# Redesigning a minibinder for hydroxybutyryl-CoA dehydrogenase

The target is hydroxybutyryl-CoA dehydrogenase from Azotobacter.

Target sequence: MTSPCIAILGSGSMGVGIATHLARHGHEVLLIYPSMEQLAEVLAMARSILAGLVEAGRFAPEQVAATLARLRTSTRLKDVAGVRLLIETLPERIELKRALYAELERIVDAEAVIASDTGGLSPERLAEGMRHPGRLLIAHFRSPPHRVPLVAVVAGRQTRSEHLAYVRTLLAGTNLEVVVVPDGAADCLSPGPARSREWRAEPERPAK

Starting binder: MSRGLGTFSLELFIKKKSSGSFRFKVFLEFKSDDESSFLEVDVEEKGISEEEIEERASDPSSAIWFVVWLFSKEE

This is the structural model for those sequences.
């Protein structure tokens, strides 16, 4: 199946939180991870997230079923064919991410965007060796992503401006405060209610 | 092989233990014009069958995806 949707690579609390957030705002989301055992818990985790939002008065209970219907899961990497945006929340190992991106580039269209949730790896290092390095950027969410309305977006020198604009527009449309920051500054932002804050530039600060 | 593109090599070693579990050693190397790097994973897993291993290691995309799973077990 090659429906246009957003893919989340990862099935932990971060990945499910991002997926649920996007789905409650109308996006079709494919959660992909290699473990059927892990994926079996995804819908229960998403339901728990939505129940918490309903209890807090932040989500209409009659929209729960429709939101869950927008979440799909798969163990097969090739099922990301046709996806326009991939958000990767896998372990913080550069070698693993680079090898994965090489395989993803064989599956997805040249226009597909790969956004890593990393807070500690630079977009320059992540994009090294890619066929289309302009597709790579960072979208660093805060935990838990379904309650903290801040995402830091980091572009590398090669990141195409149209991909950056696409991601900014998409994420801002889900009521996230989207802040574009230099490499290494993503963890310094303070979350704000419904408003982005201007971050203080510290270009020589170490990446985390 | 094009210069400027990254390439990876993956070696997966599998040993069936007498207990019925499997030990996996993975050597993943990534190489590009300006950088090379190396990842090693050494994991024992009891919840996988020979048929599943064969399916997951059947092609490069499946194999790297299998390595993602193995790495999650190391944690």
């Amino acid at each position: 199946m090659t429906s246009p949707c957003i893919a989340i690579l990862g099935s932990g609390s971060m990945g499910v939180g991002i997926a649920t957030h996007l789905a409650r705002h109308g996006h079709e989301v494919l959660l992909i991870y290699p473990s059927m055992e892990q994926l079996a818990e995804v819908l229960a985790m998403a339901r728990s997230i939505l129940a918490g939002l309903v209890e807090a008065g932040r989500f209409a209970p009659e929209q729960v079923a429709a939101t869950l219907a927008r979440l799909r899961t798969s163990t097969r990497l090739k099922d990301v064919a046709g996806v326009r945006l991939l958000i990767e929340t896998l372990p913080e190992r550069i070698e693993l991410k680079r090898a994965l991106y090489a395989e993803l580039e064989r599956i997805v269209d040249a226009e597909a965007v790969i956004a890593s949730d990393t807070g500690g790896l630079s977009p320059e290092r992540l994009a090294e060796g890619m066929r289309h390095p302009g597709r790579l950027l960072i979208a660093h969410f805060r935990s838990p992503p379904h309650r903290v309305p801040l995402v830091a977006v980091v572009a590398g020198r090669q990141t195409r401006s149209e991909h950056l604009a696409y991601v900014r527009t998409l994420l801002a449309g889900t009521n996230l405060e989207v802040v574009v920051v230099p490499d290494g500054a993503a963890d310094c932002l303070s979350p704000g209610p419904a408003r982005s804050r201007e971050w203080r530039a510290e270009p020589e600060r170490p990446a985390k | 092989m094009s210069r400027g593109l990254g390439t990876f090599s993956l070696e997966l070693f599998i040993k069936k233990k007498s207990s019925g579990s499997f030990r996996f050693k993975v050597f993943l190397e990534f190489k590009s014009d300006d950088e090379s790097s190396f990842l090693e994973v050494d994991v024992e897993e009891k919840g996988i069958s020979e048929e599943e291993i064969e399916e997951r290691a059947s092609d490069p995309s499946s194999a790297i995806w299998f390595v993602v799973w193995l790495f999650s077990k190391e944690e």

All structures and outcomes here are computed, and none has been checked by experiment.

## Trial 1: F38N

The predicted effect of F38N on binding is neutral. Binder position 38, on strand 4, only grazes the target's E95 as either phenylalanine or asparagine, so the ring seems to contribute little. The starting design remains the incumbent.

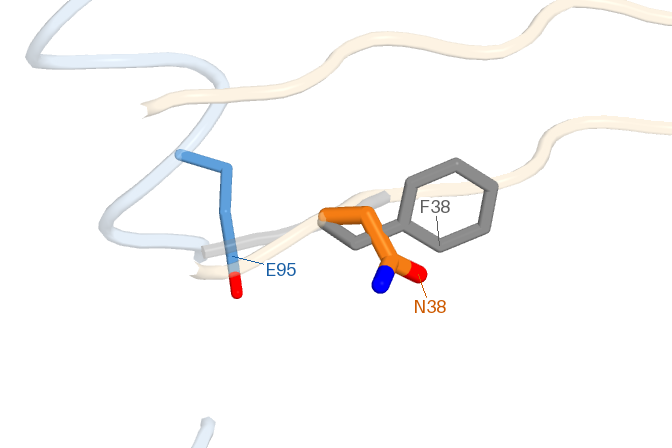
F38N beside target E95, with the old side chain gray, the new one orange and target residues blue. These views use one predicted model apiece and draw its polar contacts as dashes; the text counts only contacts that most of the models share.

## Trial 2: F8N/F22Y/F38S

F8N/F22Y/F38S is predicted to make the binder more potent than the incumbent. On strand 2, F8 lies against target A99, A102 and E103, whereas the smaller N8 keeps only A99. Binder position 22 has no lasting contact in either form, and S38 still just brushes target E95. These contacts do not explain the gain, and no single swap can claim it. All three carry forward.

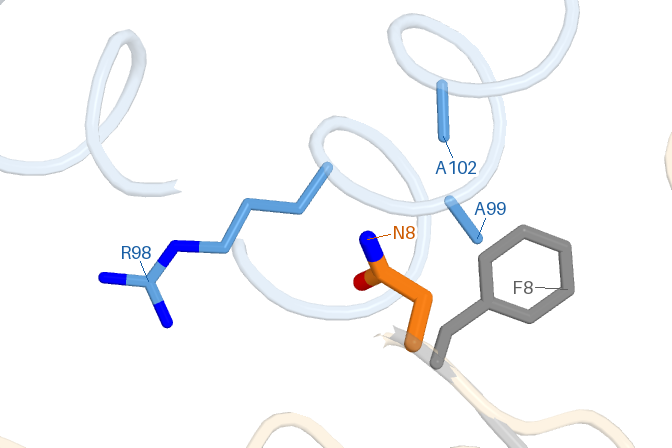
F8N near target R98, A99 and A102, with the old binder overlaid on the new pose.

## Trial 3: L28Q

Against the incumbent, L28Q is predicted to give a poorer binder. On strand 3, L28 rests on the target's helical residues E95 and L96. Glutamine holds neither, and the nearby binder residue F30 loses its contacts too. A nonpolar side chain probably helps seat this strand, and L28 stays.

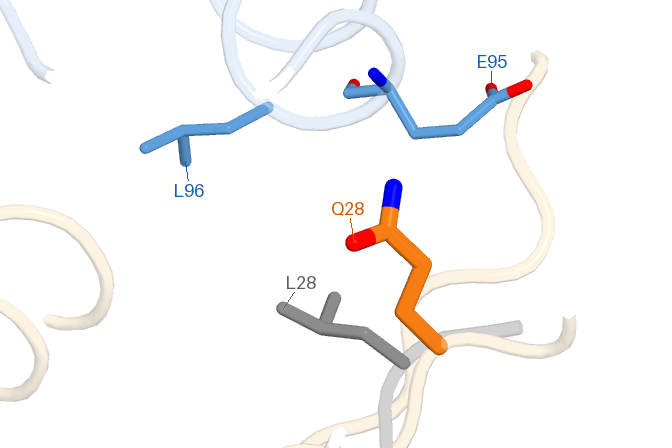
L28Q near target E95 and L96, with the old binder overlaid on the new pose.

## Trial 4: S32T/E35W/V68F

In the model, binding after S32T/E35W/V68F moves neither up nor down. T32 loses serine's hydrogen bond to target E128. W35 trades salt bridges with target R98 and R125 for packing on R98 and E128. On helix 2, F68 keeps target L90 and L96 but exchanges P34 for L100. Gains and losses may cancel, and none of the swaps is kept.

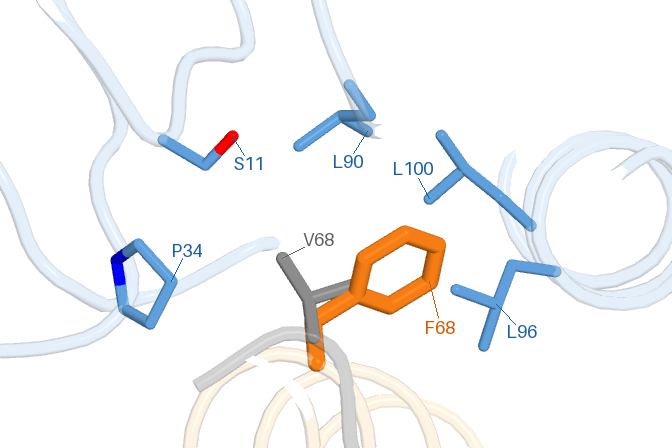
V68F among target S11, P34, L90, L96 and L100.

## Trial 5: F30R

The computed outcome of F30R is a loss of binding. On strand 3, F30 covers target R98, E128 and G129. Arginine retains only R98, putting positive charge beside positive charge, and the binder's E35 loses its salt bridge to that residue. Repulsion is a plausible cause, and the incumbent stands.

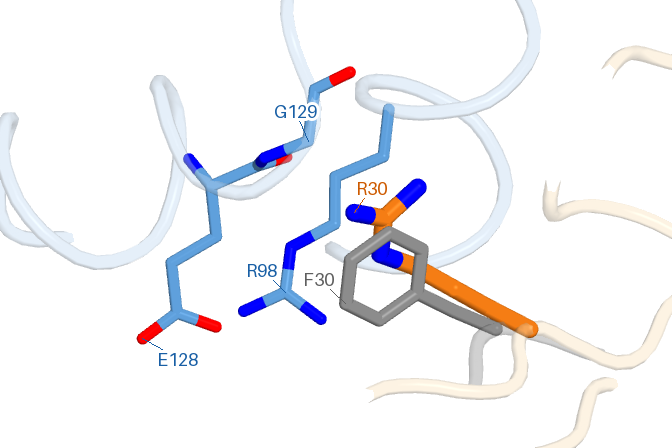
F30R beside target R98, E128 and G129.

## Trial 6: N8R/R56N/I64V

Given N8R/R56N/I64V, the binder is expected to bind less well. R8 shifts from target A99 to A102, and the smaller V64 still meets A99 and E103. On helix 1, N56 loses arginine's hydrogen bond to the backbone of target P34, perhaps for lack of reach. That loss is a suspect, but the swaps cannot be separated, and all are dropped.

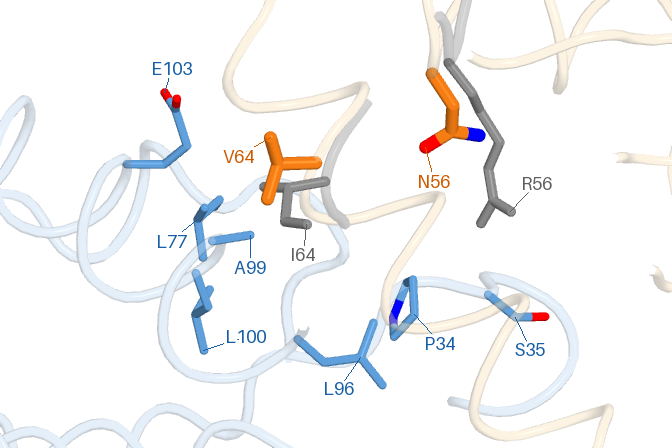
I64V and R56N, with target residues including P34, A99 and E103.

## Trial 7: E35S

E35S has a neutral effect on predicted binding. On strand 4, E35 forms salt bridges with target R98 and R125 but also sits near the like-charged E128. Serine gives up both the attraction and the repulsion and hydrogen-bonds to E128, apparently an even trade. The incumbent keeps E35.

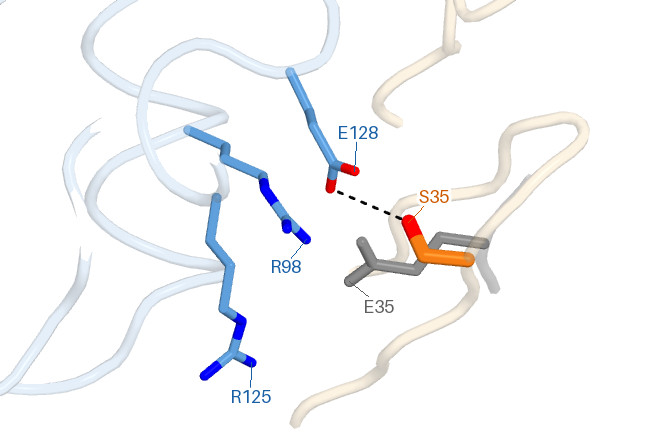
E35S near target R98, R125 and E128.

## Trial 8: F30T

F30T is expected to render the binder more potent than the incumbent. Threonine leaves the target's E128–G129 loop, settles against E95 and R98, and hydrogen-bonds to R98. Nearby, binder L28 gains target A99, L39 moves from R93 to L96, and S37 switches its hydrogen bond from R98 to E95. A small polar residue seems to let the sheet fit the target helix better. T30 joins the incumbent.

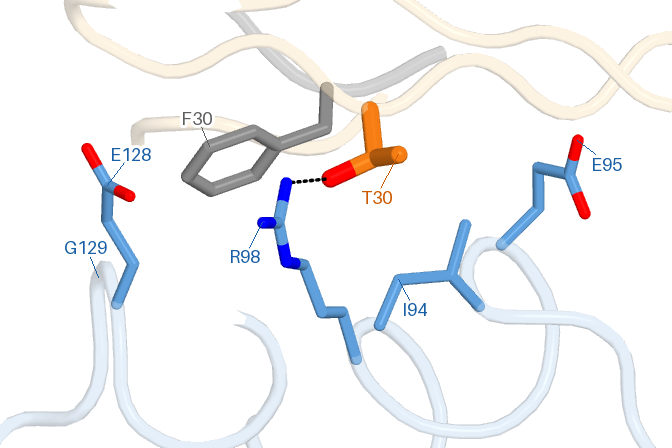
F30T among target I94, E95, R98, E128 and G129.

## Trial 9: W69Y

W69Y is predicted to leave a far poorer binder than the incumbent. On helix 2, tryptophan and tyrosine both lie against the target's loop residues P34 and S35, so the contacts alone do not explain the drop. The broader indole ring may cover this loop better. W69 stays.

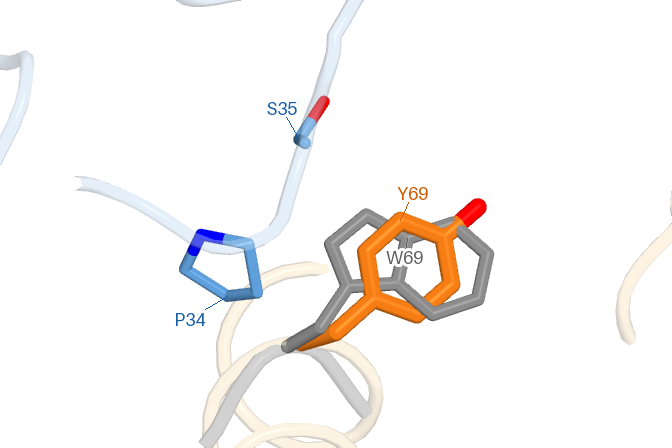
W69Y at target P34 and S35, with the old binder overlaid on the new pose.

## Trial 10: S62D

After S62D, modelled binding moves downward from the incumbent. On helix 2, S62 has no stable partner, while aspartate forms a salt bridge with target R76. Binder W69 loses target S35, though W65 gains contacts, leaving the cause unclear. The swap is set aside.

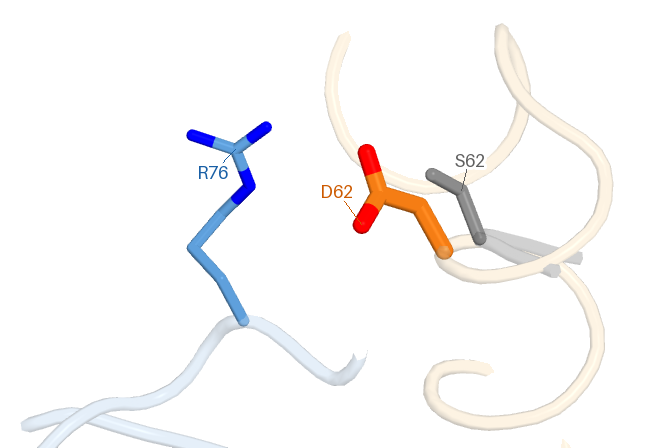
S62D beside target R76.

## Trial 11: W69H

The predicted outcome of W69H is a large loss in target engagement. Like tyrosine, histidine still touches target P34 and S35. That both smaller rings fare so badly suggests tryptophan's broad, mostly nonpolar face matters here. The incumbent is unchanged.

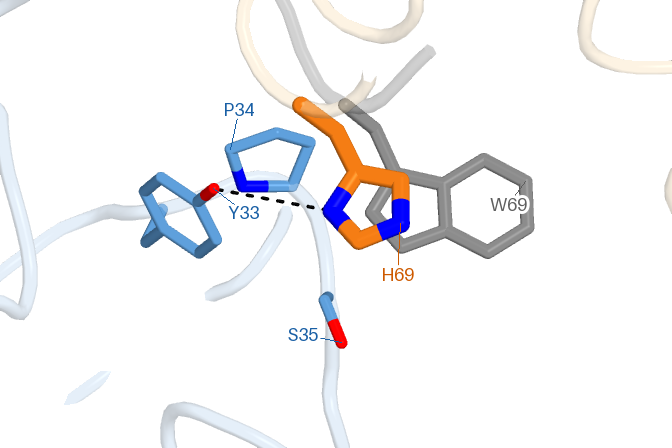
W69H near target Y33, P34 and S35.

## Trial 12: T30Y

With T30Y, the binder is predicted to bind worse than the incumbent. Tyrosine reaches the target's E128–G129 loop and hydrogen-bonds to the G129 backbone, but gives up E95 and the hydrogen bond to R98. The contacts that binder L28, S37 and L39 gained with threonine also disappear, suggesting that bulk disturbs the sheet's fit. T30 stays.

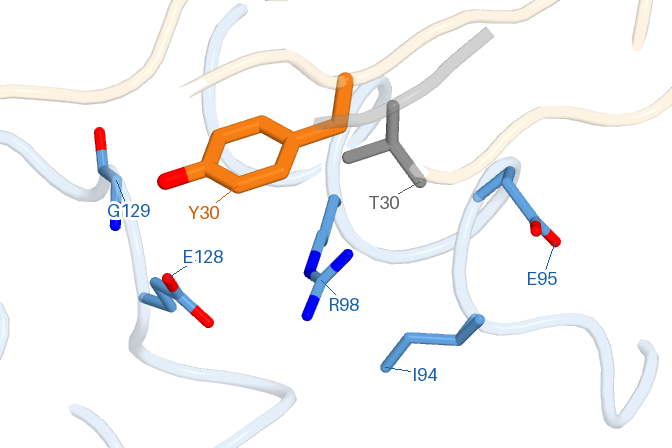
T30Y among target I94, E95, R98, E128 and G129.

## Trial 13: G4K

The effect of G4K on predicted binding is favorable. Neither glycine nor lysine at this strand 1 position makes a lasting target contact. Elsewhere, binder L39 gains target R93, P60 gains E103, and W65 hydrogen-bonds to the Y33 backbone, while W69 loses S35. The benefit may be indirect, perhaps from a less flexible strand. K4 enters the incumbent.

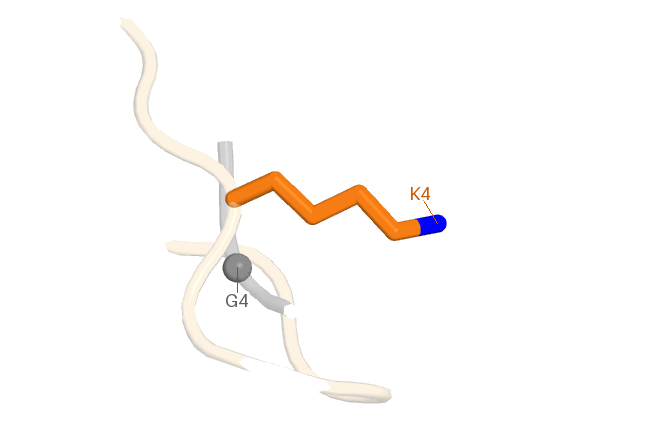
G4K, with no target residue close enough to draw.

## Trial 14: T30F

As modelled, T30F makes the binder far less potent than the incumbent. Phenylalanine still meets target E95 and R98, but its side chain cannot hydrogen-bond to R98. Binder S32 loses target E128, E35 its salt bridge with R125, and S38 its backbone hydrogen bond to R93. Again a large residue appears to unsettle the sheet, and threonine is retained.

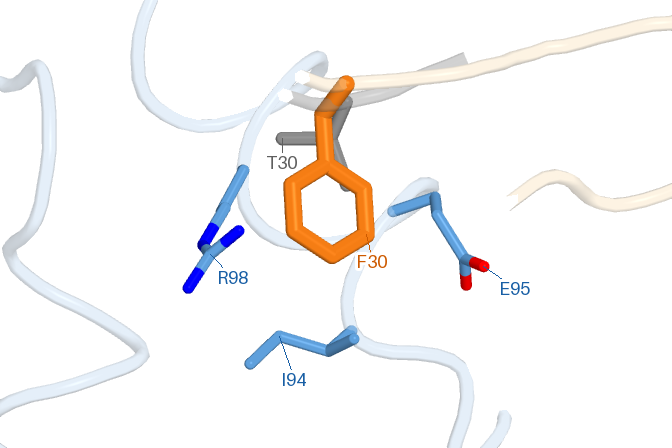
T30F beside target I94, E95 and R98.

## Trial 15: S62D

Against the incumbent, which now carries K4, S62D is predicted to leave binding about the same. Where serine had no partner, aspartate makes a salt bridge with target R76 and a hydrogen bond to the L77 backbone. However, binder L5 and P60 lose target E103, and W65 loses its hydrogen bond to the T75 backbone. These changes may offset each other, and S62 stays.

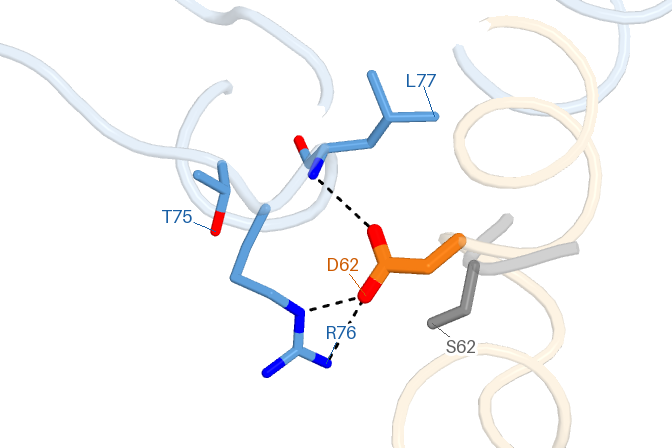
S62D near target T75, R76 and L77.

## The final design

The best design carries G4K/F8N/F22Y/F30T/F38S. It is predicted to bind far better than the start, with a confidently modelled interface.

Final sequence: MSRKLGTNSLELFIKKKSSGSYRFKVFLETKSDDESSSLEVDVEEKGISEEEIEERASDPSSAIWFVVWLFSKEE

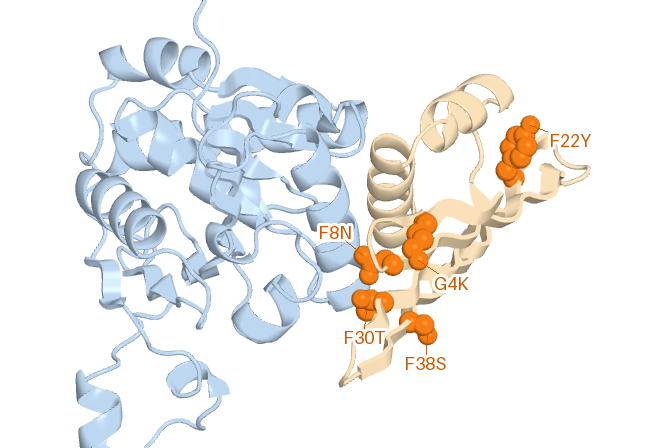
The final complex, with the target pale blue, the binder pale orange and side chains that differ from the start as orange spheres.

## What this target wants

The predictions favor large nonpolar residues on binder helix 2. W65, never swapped, nestles among target L9, I32, Y33, P34, L77, L90 and L100, flanked by the binder's I64, V68 and F71. Position 69, over target P34, strongly prefers tryptophan to tyrosine or histidine.

On the binder's sheet, the predictions favor nonpolar leucine at 28, against target E95, L96 and A99, and small, polar threonine at 30, hydrogen-bonded to target R98. Avoid glutamine at 28, and aromatic bulk or positive charge at 30. Lysine at binder position 4 is favored over glycine despite making no steady contact.

Binder positions 35 and 38 look tolerant, and a salt bridge is no guarantee of predicted gain: removing those of E35 changes little, and adding one from D62 to target R76 helps in neither background.